# Side-chain replacements in a nanobody designed against a BamD-like protein

The target is a bacterial outer membrane lipoprotein BamD-like domain-containing protein.

Target sequence: MFQNHIMISALVAFAVITDSVTSQNRIEAAESELVAAKQGYLDAIKNKSDLEAAAFKYAEVVMTSPVLAPMEKYPLALALYRQTLAINPDHKQAKDQSQLIIDIYAGLGKEPTDFDLSKIK

Starting nanobody, numbered sequentially along its chain: QVQLVESGGGLVRTGGSLRLSCAASGSDVDIVAAKWYRQAPGLQREWIATIRHDGSTSYASSVEGRFTGSRENEETVYLYLNNLEPEDTAVYYCEVLLWSTLKSYWGQGTQVTVSS

Structure prediction before any mutation:
Amino acid sequence: MFQNHIMISALVAFAVITDSVTSQNRIEAAESELVAAKQGYLDAIKNKSDLEAAAFKYAEVVMTSPVLAPMEKYPLALALYRQTLAINPDHKQAKDQSQLIIDIYAGLGKEPTDFDLSKIK
Amino acid sequence: QVQLVESGGGLVRTGGSLRLSCAASGSDVDIVAAKWYRQAPGLQREWIATIRHDGSTSYASSVEGRFTGSRENEETVYLYLNNLEPEDTAVYYCEVLLWSTLKSYWGQGTQVTVSS
Repeated sequence: MFQNHIMISALVAFAVITDSVTSQNRIEAAESELVAAKQGYLDAIKNKSDLEAAAFKYAEVVMTSPVLAPMEKYPLALALYRQTLAINPDHKQAKDQSQLIIDIYAGLGKEPTDFDLSKIK
Repeated sequence: QVQLVESGGGLVRTGGSLRLSCAASGSDVDIVAAKWYRQAPGLQREWIATIRHDGSTSYASSVEGRFTGSRENEETVYLYLNNLEPEDTAVYYCEVLLWSTLKSYWGQGTQVTVSS
């Protein structure tokens, strides 16, 4: 009884600590991925190189991020997908993803929110 | 301010050729990509060509092989229209995306009329 209580308490404490560390690691990885994709986007603008790929990559990271709320991610991601399409109208994934976001807004009875990409720093 | 001007339209006979020009003017008008569209009477505006910063191009199937896009310099692109048919009669528009603003700009259009 006493030995089993100590073992059960240690297992619960270990599981809680392990879960907290795992969740913190996932949050930090997600934040780092956002920073890296944003920097890749800014570098493409600075160097005037491959903006299509950088905009698409940044949009994908934004859309899949667990640390961004929908109100934060949809306007930014849609603007980035539209910029991808402005450069390559045949970009199937950007076409599909921008339509998905438009459909989400339509389901809410709203128009898509504009996002000014020139303000990203 | 940024202005975008299309030119080079006109009247041409079937089988003829034209060169359309799209020129951005203003400060810092280096082009990320330029797109050509056309709108025939009673129809929706149709994308027909894209010319990118790196010189690569894409075409709609309706014009591929007859139309050729090229980049002249940082602020000017061309669209060469060859083997024109009456069905190519439309107002042709250029849309450009600029490095300086990351925004798109449209011109007023240039009329192309192809007679039999």

All structures and binding effects described here are predicted by computation, and none has been measured in a laboratory.

## The CDR2 edge and CDR1 near target Ile87

Step 1 applies p.Ser58Gly to the starting design, which serves as the current lead. Binder Ser58 lies in CDR2 and has no consistent contact with the target. The replacement is predicted to be tolerated, with no clear gain, so serine stays. Glycine makes no lasting contact either, suggesting that the serine hydroxyl contributes little here.

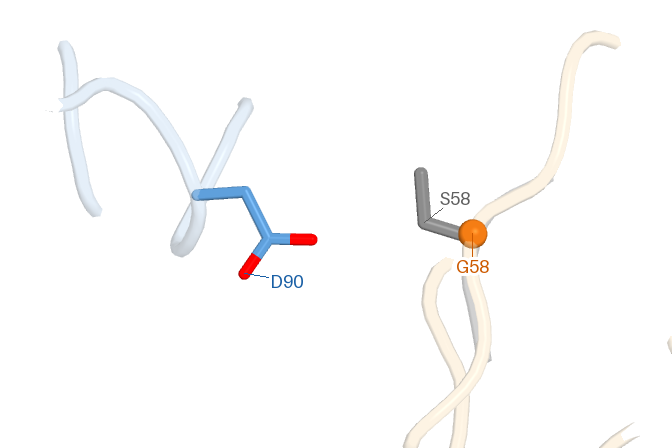
Close-up of p.Ser58Gly, with the old side chain in gray, the new residue in orange and target Asp90 in blue. Dashes in these pictures mark polar contacts in a single prediction; the discussion ignores those that don't recur across predictions.

Step 2, p.Ala33Pro, changes a CDR1 alanine that rests against target Ile87. The predicted effect is strongly negative, and alanine is retained. The variant cannot be placed reliably on the target. Proline adds bulk and restricts the backbone, and either may be hard to accommodate at this position.

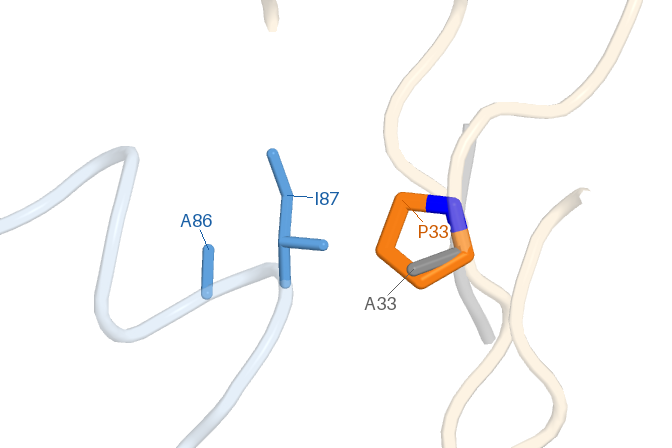
The p.Ala33Pro replacement is shown with target Ala86 and Ile87.

In step 3, p.Val32Ile lengthens a CDR1 side chain that touches target Leu51 and Ile87. Predicted affinity is essentially unchanged, and the current lead stands. Isoleucine meets the same hydrophobic partners, so an extra carbon on the same beta-branched frame appears to add little.

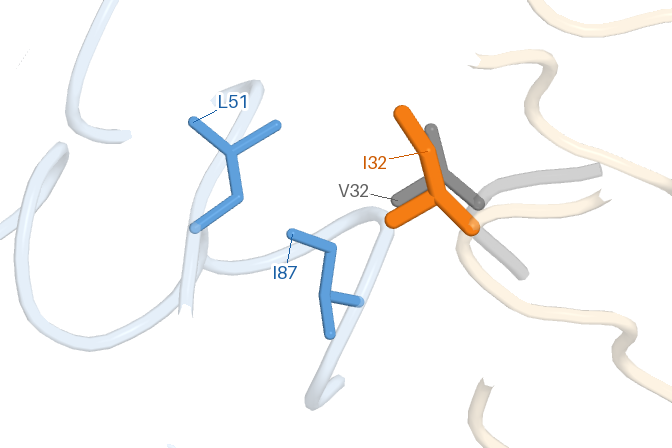
The p.Val32Ile replacement is shown beside target Leu51 and Ile87.

Step 4 makes p.Val32Leu at the same valine, which lies against target Leu51 and Ile87. This replacement is predicted to be advantageous, and the variant becomes the current lead. Binder Leu32 keeps only the Ile87 contact, while binder Trp99 loses its contact with target Ile45. Added contacts therefore do not explain the gain. Leucine branches farther from the backbone than valine or isoleucine, which may suit the loop better.

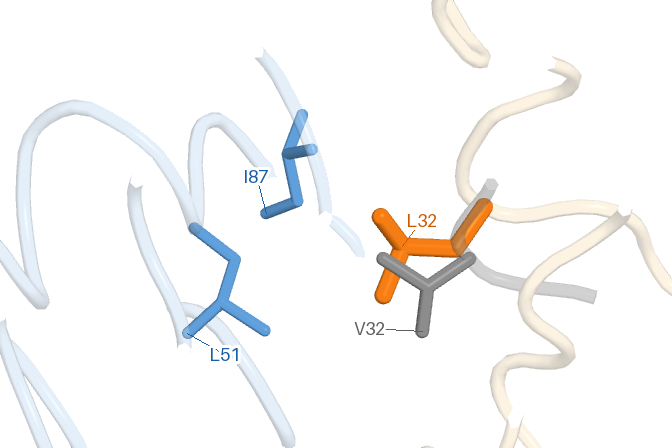
The p.Val32Leu replacement is shown beside target Leu51 and Ile87.

## CDR3 and the target surface around Ile45 and Lys48

Step 5, p.Leu97Gln, alters a CDR3 leucine that only grazes target Ala86 and Ile87 in the current lead. The calculation disfavors it, and leucine stays. Glutamine forms a hydrogen bond with target Gln83, but this may not repay the cost of drawing a polar amide out of water beside a hydrophobic patch.

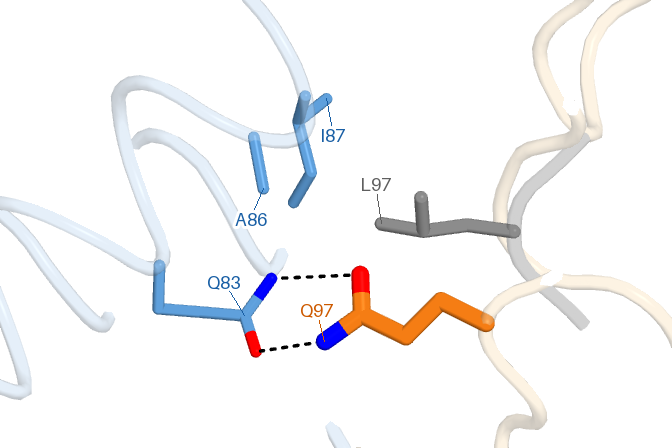
Target Gln83, Ala86 and Ile87 are drawn around p.Leu97Gln.

Step 6 introduces p.Trp99Met in CDR3, where the tryptophan lies against target Lys48 and Leu51. Predicted affinity is much lower, and the replacement is dropped. No dependable bound arrangement emerges. Methionine is hydrophobic but narrow and flexible, and probably cannot stand in for the broad, rigid indole ring.

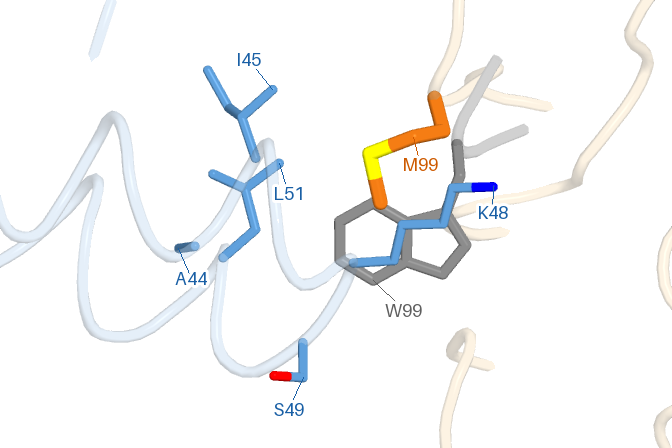
The p.Trp99Met replacement is shown with target Ala44, Ile45, Lys48, Ser49 and Leu51.

With p.Trp99Phe, step 7 puts a different aromatic group in place of the indole that meets target Lys48 and Leu51. It is predicted to be severely damaging, so tryptophan remains. The variant again lacks a reliable placement. Aromatic character alone seems insufficient, perhaps because a single ring covers too little surface.

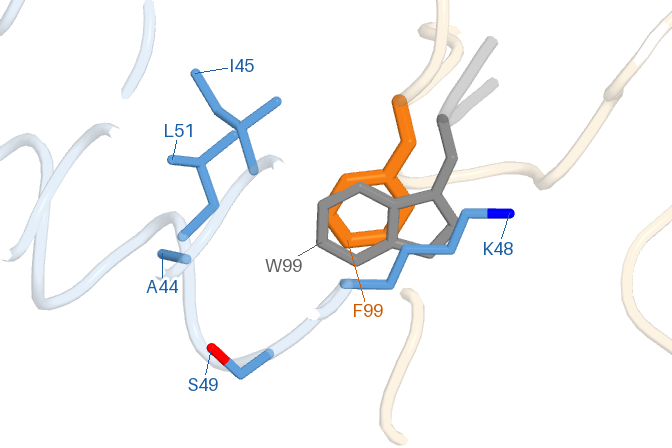
The p.Trp99Phe replacement is shown with target Ala44, Ile45, Lys48, Ser49 and Leu51.

Step 8, p.Trp99Tyr, exchanges the same tryptophan over target Lys48 and Leu51 for a hydroxyl-bearing ring. The calculation strongly disfavors it, and the current lead is unchanged. Tyrosine touches target Lys48 and hydrogen-bonds to the backbone of Lys48 and Ser49, but loses Leu51. Elsewhere, binder Asp28 gains a salt bridge with target Lys48, binder Leu32 reaches target Leu51, and binder Arg52 hydrogen-bonds to target Asn88. These additions apparently cannot make up for the size and shape of the indole.

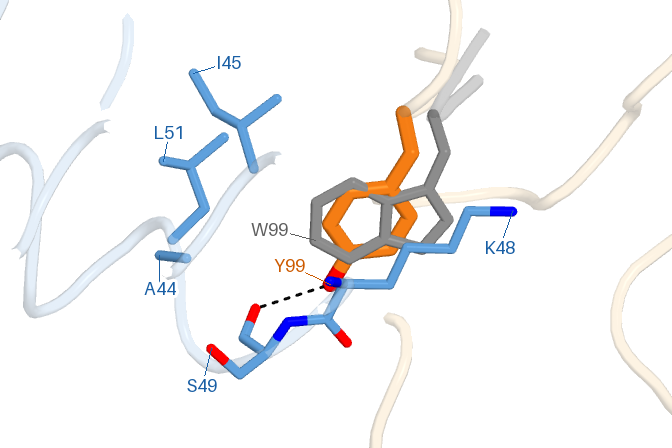
The p.Trp99Tyr replacement is shown with target Ala44, Ile45, Lys48, Ser49 and Leu51.

In step 9, p.Leu102Gly removes a CDR3 side chain that sits against target Ile45. The predicted effect is strongly negative, and leucine is kept. How this variant would sit on the target is uncertain. The likely cost is the loss of a well-fitted hydrophobic group, possibly compounded by a more flexible loop.

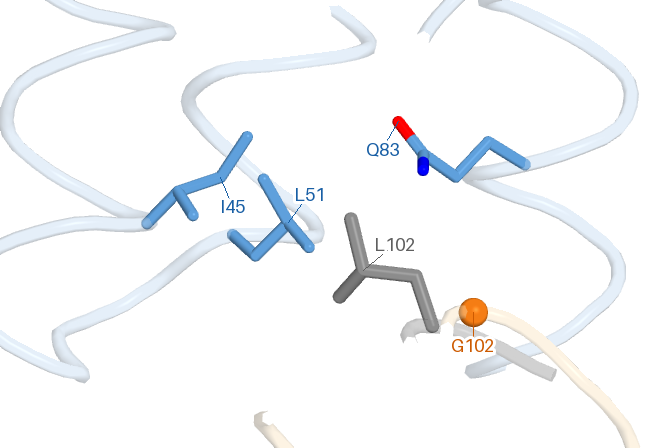
The p.Leu102Gly variant is laid onto the earlier design's pose, with target Ile45, Leu51 and Gln83.

Step 10 makes p.Thr101Asp at the neighboring CDR3 threonine, which has no persistent target contact. Predicted affinity is higher, and the replacement joins Leu32 in the current lead. Aspartate also has no steady partner on the target, so direct contacts do not explain the result. An effect on loop shape or longer-range electrostatics is possible.

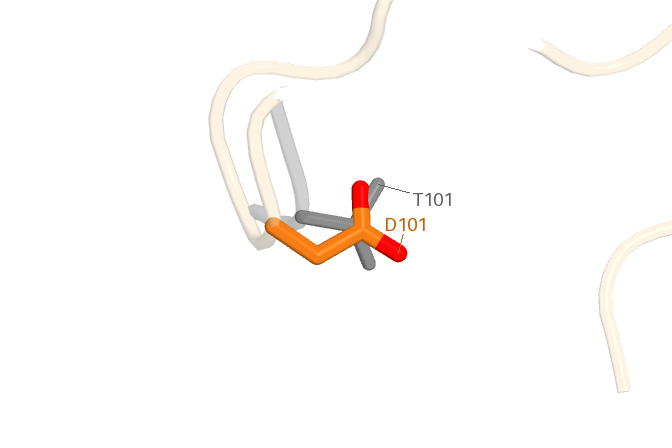
Close-up of p.Thr101Asp, with no target residue near enough to be drawn.

## CDR2 and the target stretch from Ile87 to Asp90

Step 11, p.Tyr59Phe, removes the hydroxyl from a CDR2 tyrosine that brushes target Asp90. The predicted effect is neutral, and the replacement is not carried forward. Phenylalanine has no consistent target contact, which suggests that the marginal touch on Asp90 matters little.

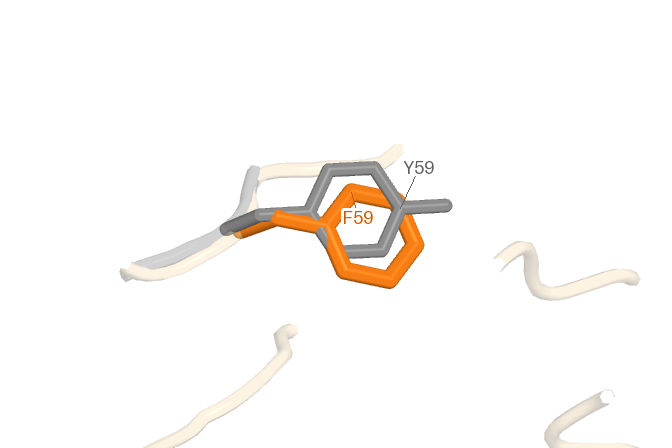
Close-up of p.Tyr59Phe, with no target residue near enough to be drawn.

Step 12 applies p.Ser58Ala to the CDR2 serine, which in the current lead lightly touches target Asn88. It is predicted to be tolerated without benefit, so serine stays. Alanine keeps that faint contact, while binder Leu97 loses its contact with target Ala86. Together with the glycine result, this points to a peripheral position where small residues are interchangeable.

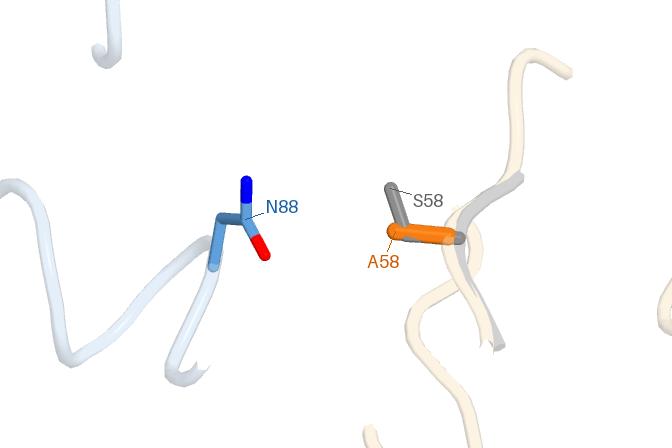
The p.Ser58Ala replacement is shown next to target Asn88.

In step 13, p.Thr50Ile replaces a CDR2 threonine that hydrogen-bonds to the backbone of target Ile87. Predicted affinity is lower, and threonine is retained. Isoleucine lies against target Ile87 and Pro89, but its side chain cannot form the hydrogen bond. Binder Arg52 takes up a bond to that backbone and gives up its salt bridge with target Glu52. Binder Lys35 and framework Trp47 lose contact with target Pro89 and Asp90, respectively. The small hydroxyl-bearing residue probably supports an arrangement that extra hydrophobic bulk disturbs.

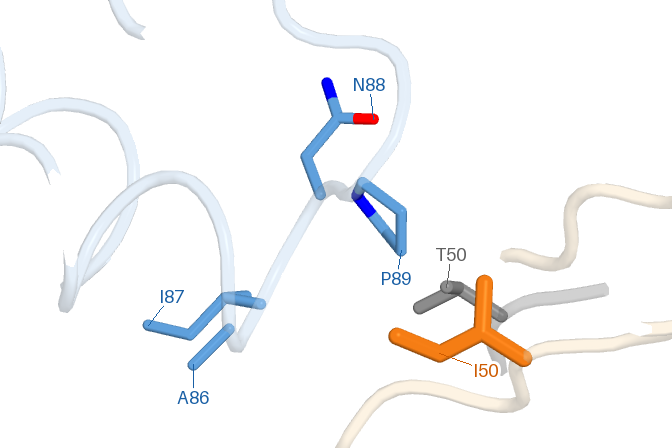
Target Ala86, Ile87, Asn88 and Pro89 are drawn around p.Thr50Ile.

## CDR1 and CDR3 side chains facing the target helices

Step 14, p.Lys35Thr, shortens a CDR1 lysine that hydrogen-bonds to the backbone of target Ala86 and lies along Ala86 and Pro89. The replacement is predicted to be damaging and is set aside. Threonine only skims those residues. Binder Thr50 trades its bond to the target Ile87 backbone for contact with Pro89, and binder Arg52 again switches from target Glu52 to that backbone. Lysine's reach seems necessary to engage the end of this target helix.

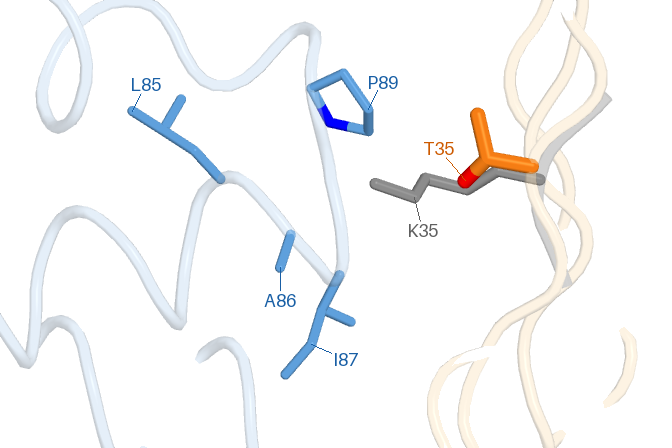
The p.Lys35Thr replacement is shown with target Leu85, Ala86, Ile87 and Pro89.

Step 15 makes p.Lys35Tyr at the same lysine, with its backbone bond to target Ala86 and its contact with Pro89. The calculation strongly disfavors the variant, and lysine stays. No trustworthy complex is obtained. A rigid ring probably cannot follow the path of the slender lysine chain and may crowd the site.

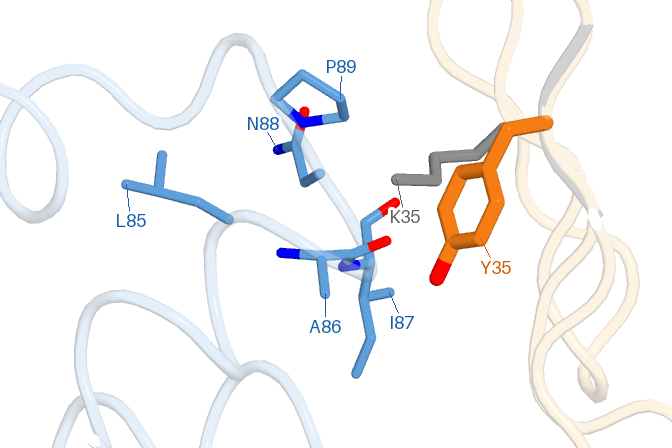
The p.Lys35Tyr variant is laid onto the earlier design's pose, with target residues Leu85 through Pro89.

In step 16, p.Ala33Val enlarges the CDR1 alanine, which now makes only glancing contact with target Ile87. Predicted affinity is far lower, so alanine remains. Valine rests against Ile87, and binder Trp99 regains target Ile45. However, binder Lys35 no longer lies against target Ala86, and binder Trp47 loses target Pro89 and Asp90. As with proline, the position seems short of room, and added bulk may push neighboring parts of the interface apart.

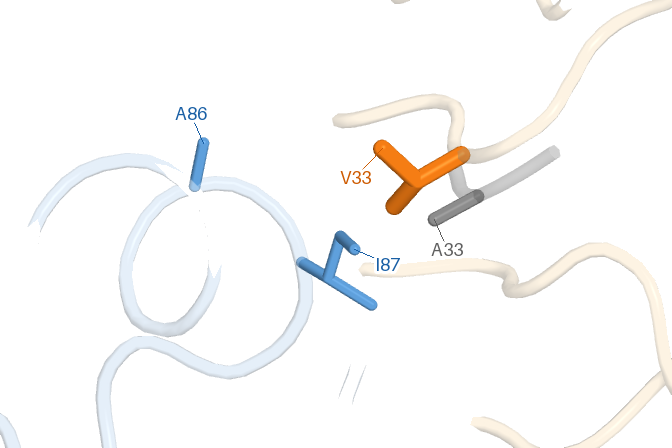
The p.Ala33Val replacement is shown with target Ala86 and Ile87.

Step 17, p.Leu102Val, shortens the CDR3 leucine that meets target Ile45. It is predicted to be highly damaging and is not adopted. Valine still touches Ile45, but binder Lys35 loses target Pro89, binder Trp47 loses target Asp90, and binder Thr50 loses its bond to the target Ile87 backbone. Keeping the contact with a shorter side chain may shift the whole nanobody. Read with the glycine result, this suggests that leucine's length matters.

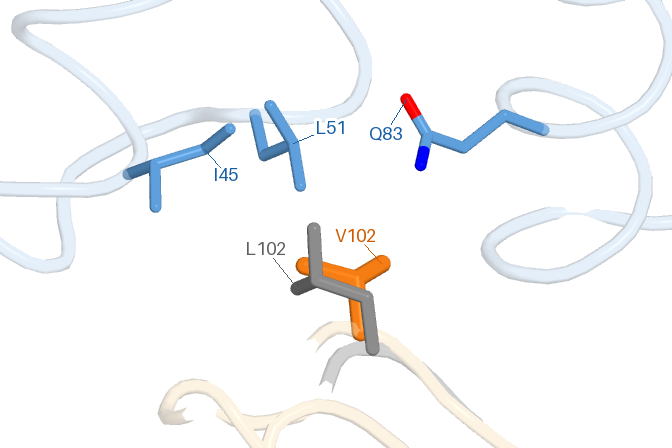
Target Ile45, Leu51 and Gln83 are drawn around p.Leu102Val.

Step 18 introduces p.Lys35Trp in place of the lysine that bonds to the target Ala86 backbone and touches Ala86 and Pro89. The predicted effect is strongly negative, and the current lead stands. The variant has no well-defined position on the target. Both aromatic replacements fare worse than threonine, consistent with crowding on top of the loss of lysine's hydrogen bond.

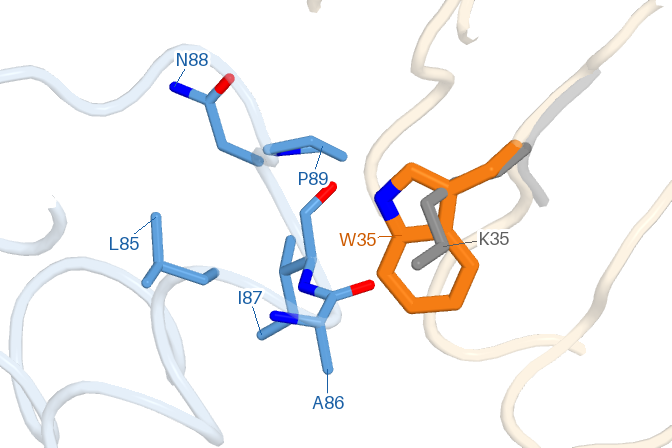
The p.Lys35Trp variant is laid onto the earlier design's pose, with target residues Leu85 through Pro89.

## The interface as a whole

The best design overall is p.Val32Leu/p.Thr101Asp. The calculation strongly favors it over the starting nanobody, and its interface is modelled with confidence.

Final sequence: QVQLVESGGGLVRTGGSLRLSCAASGSDVDILAAKWYRQAPGLQREWIATIRHDGSTSYASSVEGRFTGSRENEETVYLYLNNLEPEDTAVYYCEVLLWSDLKSYWGQGTQVTVSS

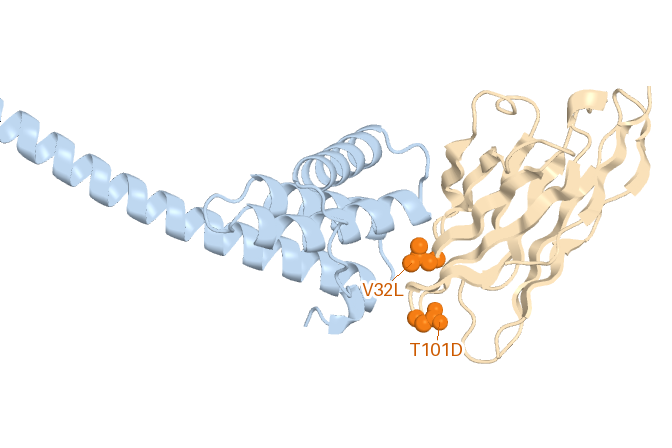
The whole final complex, with the target in pale blue, the binder in pale orange and the side chains changed by p.Val32Leu/p.Thr101Asp as orange spheres.

Around target Ile45, Lys48 and Leu51, the predictions favor large, closely fitted hydrophobic side chains from CDR3: tryptophan at binder position 99 and leucine at 102. Every smaller residue tried at either position is strongly disfavored. Nearby, binder Asp30 forms a salt bridge with target Lys48, and binder His53 hydrogen-bonds to the backbone of target Lys48 and Ser49, although neither is tested by replacement.

Along target Ala86 to Asp90, where a helix gives way to a loop, the predictions favor polar groups that reach the backbone, namely binder Lys35 and Thr50. Beside them, the preferred nonpolar residues are leucine at binder positions 32 and 97 and a small alanine at 33. Binder Trp47 covers target Pro89 and Asp90, and binder Arg52 pairs with target Glu52. Neither is replaced, but their contacts are lost in several disfavored variants.

At the margins, aspartate is favored over threonine at binder position 101 without a direct contact, and positions 58 and 59 accept conservative changes. The predictions argue against bulk or proline at 33, short or aromatic residues at 35, isoleucine at 50, a polar amide at 97, and any trimming of 99 or 102. A new local contact is not enough to raise predicted affinity when it comes at the expense of the fit elsewhere.